# Shaping a minibinder against QueE

The binder in this tutorial covers a surface of loops and helices on 7-carboxy-7-deazaguanine synthase (QueE) from Hyperthermus butylicus, where nonpolar side chains lie among charged ones. Every structure and outcome here comes from computation, with nothing measured in a laboratory.

Target sequence: MSRSARRKTSALNTVLRVVEVFASIQGEGPFTGTYSVFVRLAGCNLRCPFCDTRYAWSLEAGKPLGVEELVEEIARYEPSLVVITGGEPLLQRHPLNSLVEGLESLGLRVQLETNGILPAPARDEQLWRVYHVVSPKDVPVRVPGAKLHPSWVDYARATGRAWFKFLVANEQHVREVAEYVAKLGIPRSRVYIMPLTPEKLDMKELLELHSRIASLAVKWRLNFSPRLHLLVQLP

Starting binder, a helical protein of 84 residues: SPEDVIREIEETLAKVIELTLKAAEAARRGNLEEAARYLREALELMRKAAELARRIGHEELEREIRELIELIERFIKLIREERE

In silico complex, binder last:
Amino acid sequence: MSRSARRKTSALNTVLRVVEVFASIQGEGPFTGTYSVFVRLAGCNLRCPFCDTRYAWSLEAGKPLGVEELVEEIARYEPSLVVITGGEPLLQRHPLNSLVEGLESLGLRVQLETNGILPAPARDEQLWRVYHVVSPKDVPVRVPGAKLHPSWVDYARATGRAWFKFLVANEQHVREVAEYVAKLGIPRSRVYIMPLTPEKLDMKELLELHSRIASLAVKWRLNFSPRLHLLVQLP
Amino acid sequence: SPEDVIREIEETLAKVIELTLKAAEAARRGNLEEAARYLREALELMRKAAELARRIGHEELEREIRELIELIERFIKLIREERE
């Protein structure tokens, strides 16, 4: 590949469309409880019928920010974890790899949240070295066209840096998840079930749902993920 | 029926997802022109989806799709200008 072609690719990779950057606690998955900076990227490649807002589709929701500027902003928070989320962050894959490079050069630990439709990182990508929480949307809540790319299972096996997280409301959903992960060969140690929270739950209802889903996780020998940020009322 | 048209919109957007996968793959290999071609095809399908949303009077969905169309158009323009 010519030096000129690499420079053109780098120019396209220097800007991310960012909805928000904020400090909070990672409330979900294997890093639950970690002081984190969240970087929400614009754009989504799914239309979720159970979603109350459609704005997550719009790439215009974010402001263009230079990758170097964004790295400096994130570093000022002194995070224990940088959580890259969105929309779907992998829609901005090339500038995202540049962001990851910058964050790793400062020794910052990075976790990506993805719906898993786009392929897992290749070995020569900066994203190869970061942690991933993959939330497939074709089970048990079935979003049309939301098929998990098979490379994520291979990536998880090869690296140990990916986990799979599923929203569930009841035992039938848990059974569907268990059948799905068994079919794909995803080990239970990499699987989290998490409460599917309707838009308007009071705290008592939220706690009851957490208790119910946690009990199912024990029964089915799967990991449980809270939505801790909802329980403690953080963003 | 409006429900049938919404299903057609969802099916059309599923094809858009497949095209964005191909565009991302092409861009990863450094093939910006191929990535742009996939994005242009995705754009045409999104315009179809927006028109379907308009026909059933689903103004919010139509607006959301057209906002995404505009963003993708700007991204394709950036790729073209980069090559110039």

Each variant is made from the parent, the best design so far, and compared with it. Mutations always refer to the binder.

## The binder's helices and the target's loops

The starting binder has no reliable pose, so its contacts are unknown. What does L13D, in helix 1, do?

Prediction: Nothing changes in silico. The pose remains uncertain, and the parent stays.

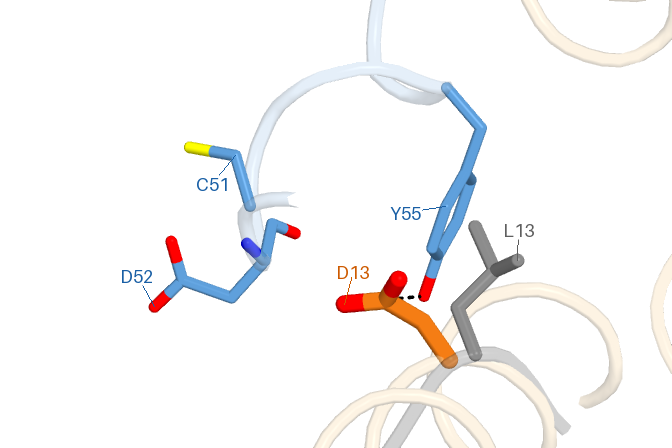
L13D near target C51, D52 and Y55, with the old binder overlaid on the new pose, the old side chain gray, the new orange and the target blue. In every panel, a dashed line is a polar contact in that particular model; the text counts only contacts that most of the models share.

What about A14S+K77E, in helices 1 and 3?

Prediction: The variant is computed to be just as poor. It also lacks a dependable pose and is set aside.

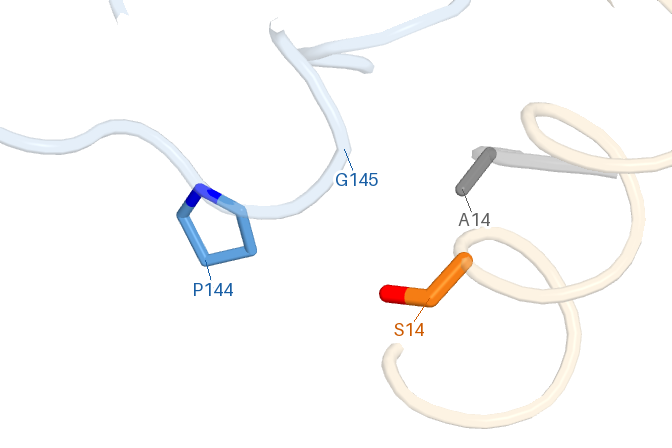
A14S near target P144 and G145.

How does L68Y+F75L fare, adding one aromatic ring to helix 3 and removing another?

Prediction: It performs as poorly as the parent in silico and is dropped, with no trustworthy contacts to interpret.

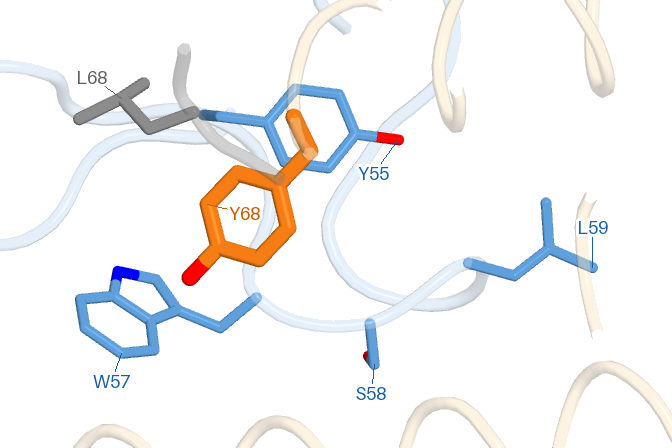
L68Y near target Y55, W57, S58 and L59.

What follows from E10D+I17W, which shortens an acid and enlarges a nonpolar side chain in helix 1?

Prediction: Predicted affinity rises sharply, and this becomes the parent. Binder D10 forms a salt bridge with target R142 and a hydrogen bond to the backbone of target G145, while binder W17 rests against target N45 and I117. A broad ring and a charge pair plausibly fix the pose, though their contributions cannot be separated.

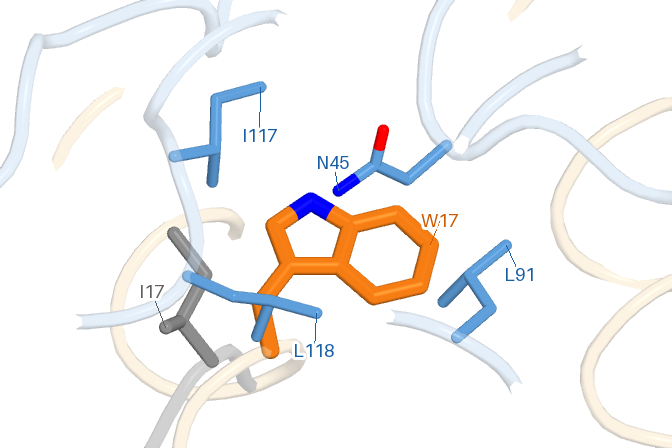
I17W near target N45, L91, I117 and L118, with the old binder overlaid.

## Around target L59, L91 and P119

Binder F75, in helix 3, lies against target L59 and L91. What does F75K do?

Prediction: It is computed to be strongly unfavorable and is discarded. The pose becomes unreliable, probably because charged lysine cannot replace a nonpolar ring against leucines.

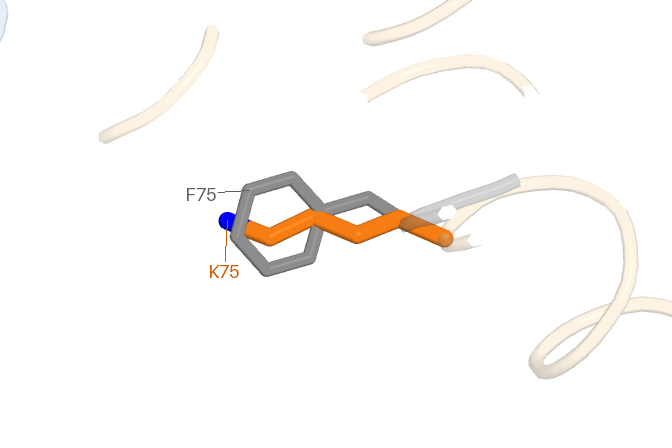
F75K, with the old binder overlaid on the new pose.

Binder L71 also touches target L59, and binder E82 hydrogen-bonds to target S10 and the backbone of A11. How does L71M+F75L+E82Q compare?

Prediction: Predicted affinity falls steeply, so the parent stays. No clear pose survives. Disturbed packing on the target leucines may be responsible, but no mutation is isolated.

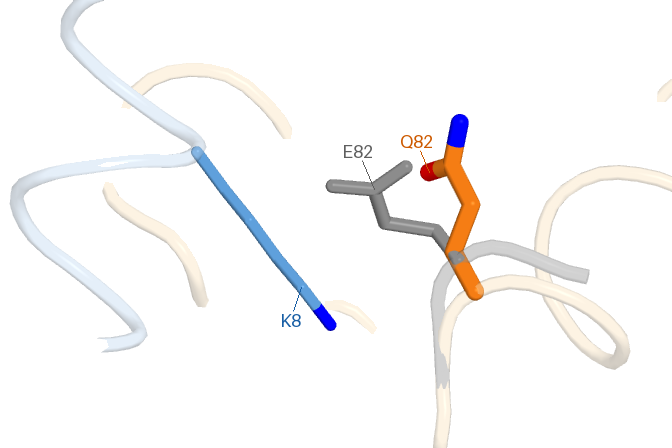
E82Q near target K8, with the old binder overlaid.

Binder L21, in helix 1, meets target P119. What happens with L21A?

Prediction: The variant far outperforms the parent in silico and replaces it. Alanine still touches target P119. Binder R28 gains a salt bridge with target D124, and binder L71 reaches target L91, while binder L68 and R74 lose their packing against target R47 and E60, respectively. The smaller side chain seems to let the helices settle into a better fit.

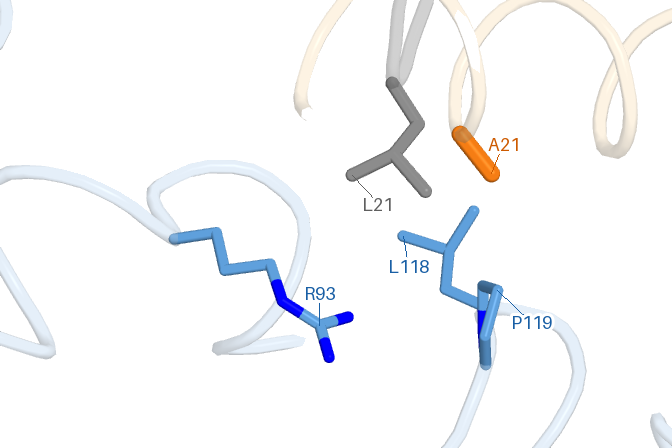
L21A near target R93, L118 and P119.

## Across helices 1 and 3

Binder W17 lies on target N45 and I117, and the backbone of binder A24 hydrogen-bonds to target H94. Binder E67 pairs with target R47, binder L78 grazes target L12, and binder E82 contacts target S10 and L12. What does W17H+A24N+E67L+L78V+E82W do?

Prediction: It underperforms badly in silico and is dropped. The pose is uncertain. Losing the tryptophan or the salt bridge could matter, but the changes are confounded.

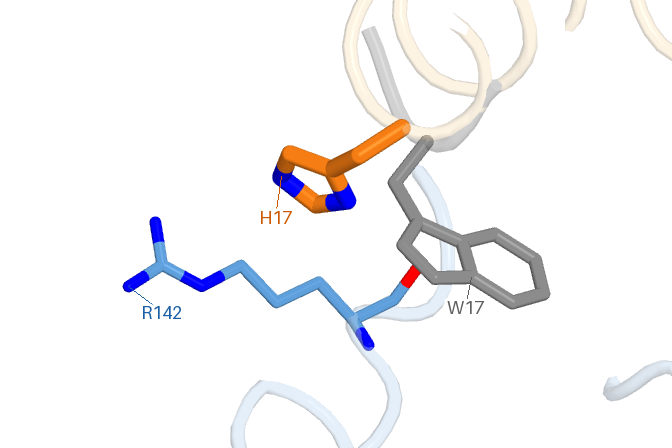
W17H near target R142, with the old binder overlaid.

Binder L13 covers target P144 and G145, binder L61 also meets that proline, and binder A27 brushes target H94. With positions 24 and 82 changing too, how does L13K+A24T+A27Y+L61G+E82H fare?

Prediction: Predicted affinity falls far below that of the parent, which stays. The binder has no dependable placement, perhaps because both leucines on target P144 are gone, or because glycine destabilizes helix 3.

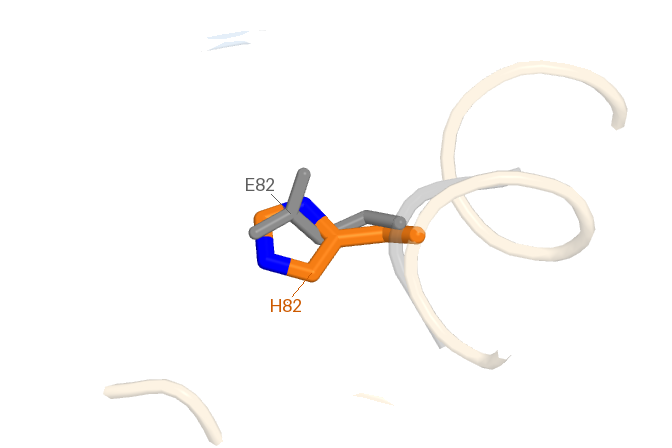
E82H, with the old binder overlaid on the new pose.

Binder L68 touches target N45, binder K77 has no lasting partner, and binder A24, L78 and E82 sit as before. What comes of A24L+L68Y+K77E+L78I+E82Q?

Prediction: The set is computed to be favorable, and all five mutations carry forward. Binder Y68 spreads over target N45, L46 and R47 and hydrogen-bonds to that arginine's backbone. Binder L24 meets target L118 in place of the bond to H94, and binder Q82 keeps only target L12. Binder W17 adds a hydrogen bond to the target N45 backbone, and binder E67 packs against target R47. Fuller coverage of these loops likely helps, though no single mutation can take the credit.

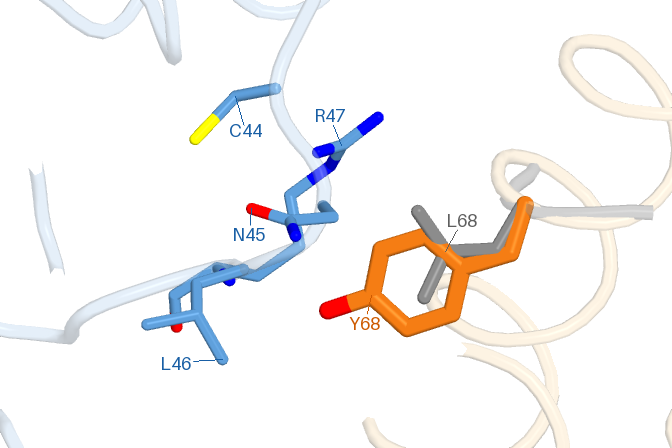
L68Y near target C44, N45, L46 and R47.

## The rim and the patch at target L91

Binder E25, in helix 1, makes no persistent target contact. What does E25D do?

Prediction: Predicted affinity holds about level, and the parent stays. Aspartate finds no partner either, and added packing elsewhere, such as binder I79 on target L12, brings no evident benefit.

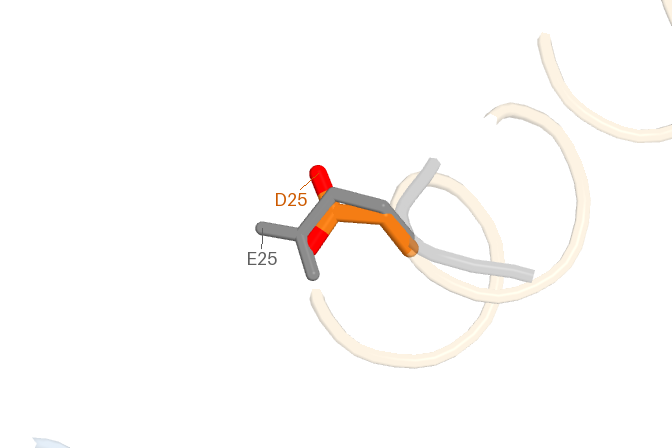
E25D in close-up.

Binder F75 now rests on target L91, and binder Q82 on target L12. How does F75L+Q82L compare?

Prediction: The pair is computed to be highly unfavorable and is discarded. Binder L82 retains its contact, but binder L75 has no steady one, making the missing ring the likelier cause.

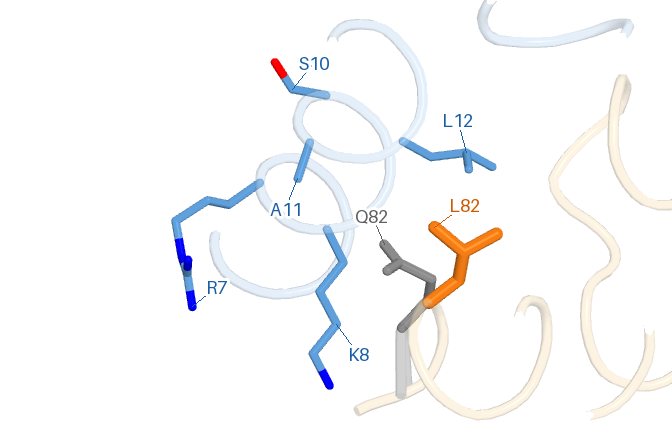
Q82L near target R7, K8, S10, A11 and L12.

Binder G30 sits in a loop without a regular target partner. What about G30V?

Prediction: It roughly matches the parent in silico and is not kept. Valine stays unengaged. Elsewhere, binder D10 loses its salt bridge, while binder L24 reaches target L91 and binder Q82 bonds to the backbone of target T9 and A11, changes that may offset one another.

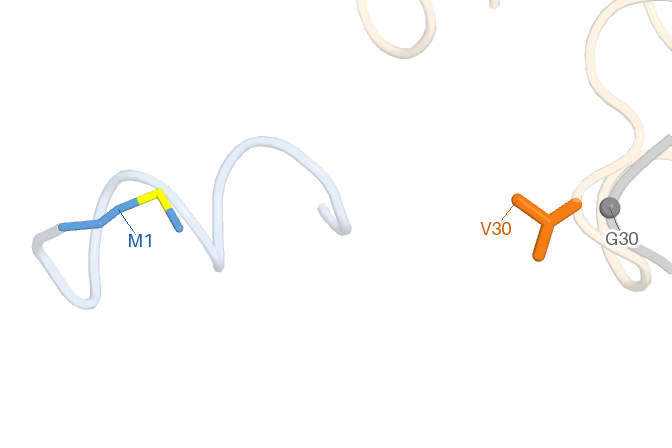
G30V near target M1.

What happens when F75Y adds a hydroxyl to the ring lying on target L91?

Prediction: Predicted affinity falls slightly, so phenylalanine stays. Tyrosine hydrogen-bonds to the backbone of target L91 instead of packing against that residue. The bond apparently does not quite repay the lost nonpolar contact.

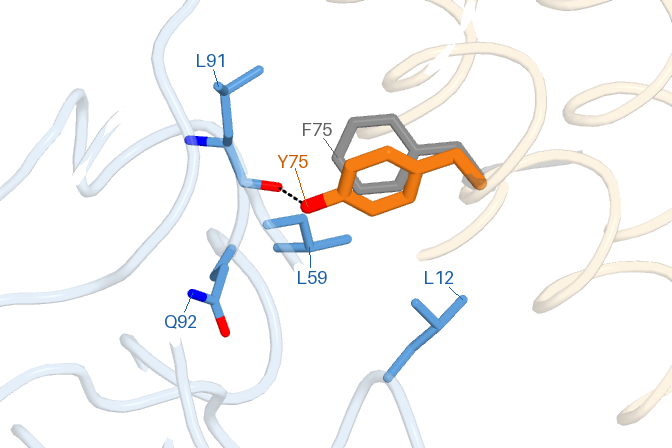
F75Y near target L12, L59, L91 and Q92.

With binder A21 on target P119 and binder F75 on target L91, what does A21V+F75L do?

Prediction: This variant underperforms by a wide margin in silico and is dropped. Binder V21 touches target L118 and P119, binder L75 only skims target L59 and L91, and binder R28 loses its packing on target E125. Either extra bulk at 21 or the absent ring at 75 could be responsible.

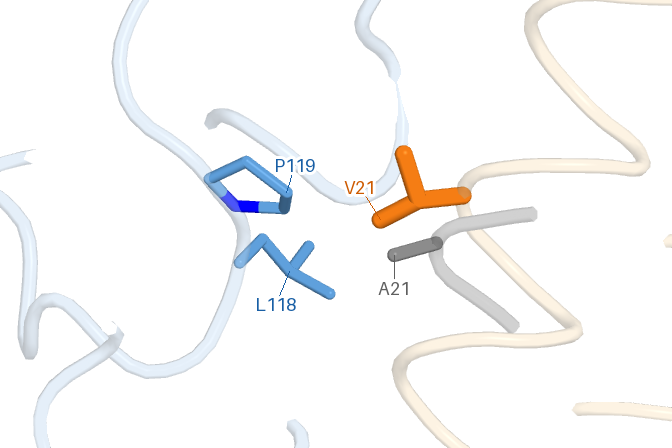
A21V near target L118 and P119.

## Along helices 1 and 2

Binder T20 and A27, in helix 1, have no stable target contacts. How does T20V+A27E fare?

Prediction: Predicted affinity rises slightly, making this the parent. Binder V20 lightly touches target L91 and L118, and binder E27 just reaches target H94. Valine may suit the leucines better than polar threonine, but such faint contacts explain little.

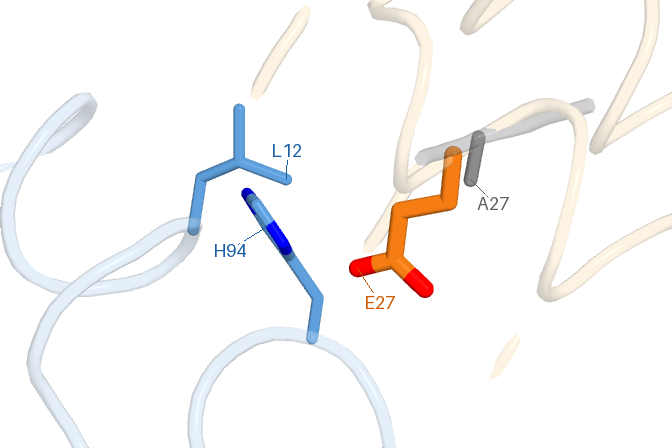
A27E near target L12 and H94.

Neither binder R7 in helix 1 nor A36 in helix 2 engages the target consistently. What does R7E+A36E do?

Prediction: The pair is computed to be about neutral, and the parent stays. Both glutamates remain unengaged. Shifts elsewhere, including a new salt bridge from binder R29 to target D124 and lost packing of binder L13 on target P144, may cancel out.

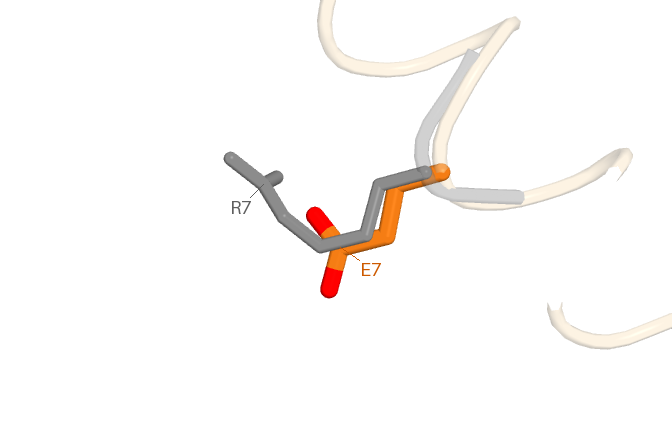
R7E in close-up.

Binder A14 in helix 1 and L39 in helix 2 also lack steady target partners. What about A14E+L39Q?

Prediction: Predicted affinity hardly moves, and neither mutation is kept. Binder E14 meets target G145 and K147, binder D10 adds target P144, and binder Q39 stays unengaged. More contact does not guarantee a better design.

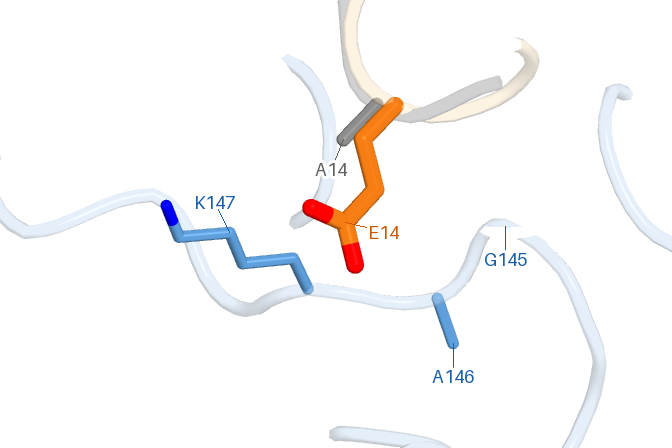
A14E near target G145, A146 and K147.

## The whole interface

The best design is E10D+I17W+T20V+L21A+A24L+A27E+L68Y+K77E+L78I+E82Q. It far outperforms the start in silico and has a confidently predicted interface.

Final sequence: SPEDVIREIDETLAKVWELVAKALEAERRGNLEEAARYLREALELMRKAAELARRIGHEELEREIREYIELIERFIEIIREQRE

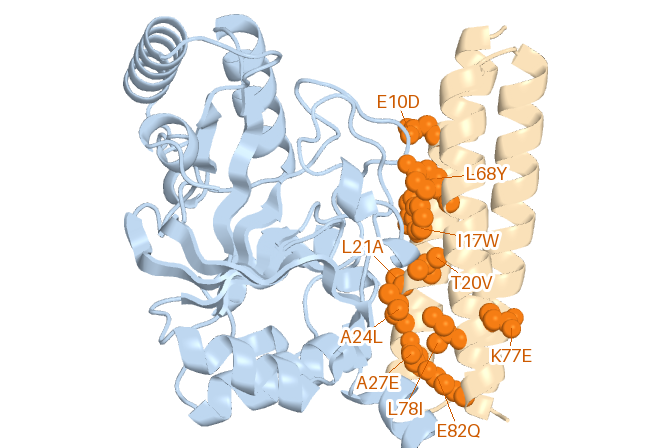
The final complex, with the target pale blue, the binder pale orange and side chains that differ from the start as orange spheres.

On binder helix 1, the predictions favor tryptophan at 17 against target N45 and I117, together with aspartate at 10 by target R142 and G145. They prefer a small alanine at 21 over target P119, the clearest single gain. In the best design, binder leucines 13 and 61 cover target P144, binder L24 meets target L91 and L118, and binder R28 pairs with target D124.

On helix 3, they favor phenylalanine at 75 against target L59 and L91, beside leucine at 71. Tyrosine at 68, introduced as part of a group, lies along target N45 to R47. Binder E67 and R74 supply complementary charges for target R47 and E60.

The predictions argue against leucine at 21 and lysine at 75, and mildly against tyrosine at 75. Leucine at 75 is also suspect: although never tried alone, it accompanies a large computed loss whenever the parent has a reliable pose. Mutations away from the interface mostly make little predicted difference.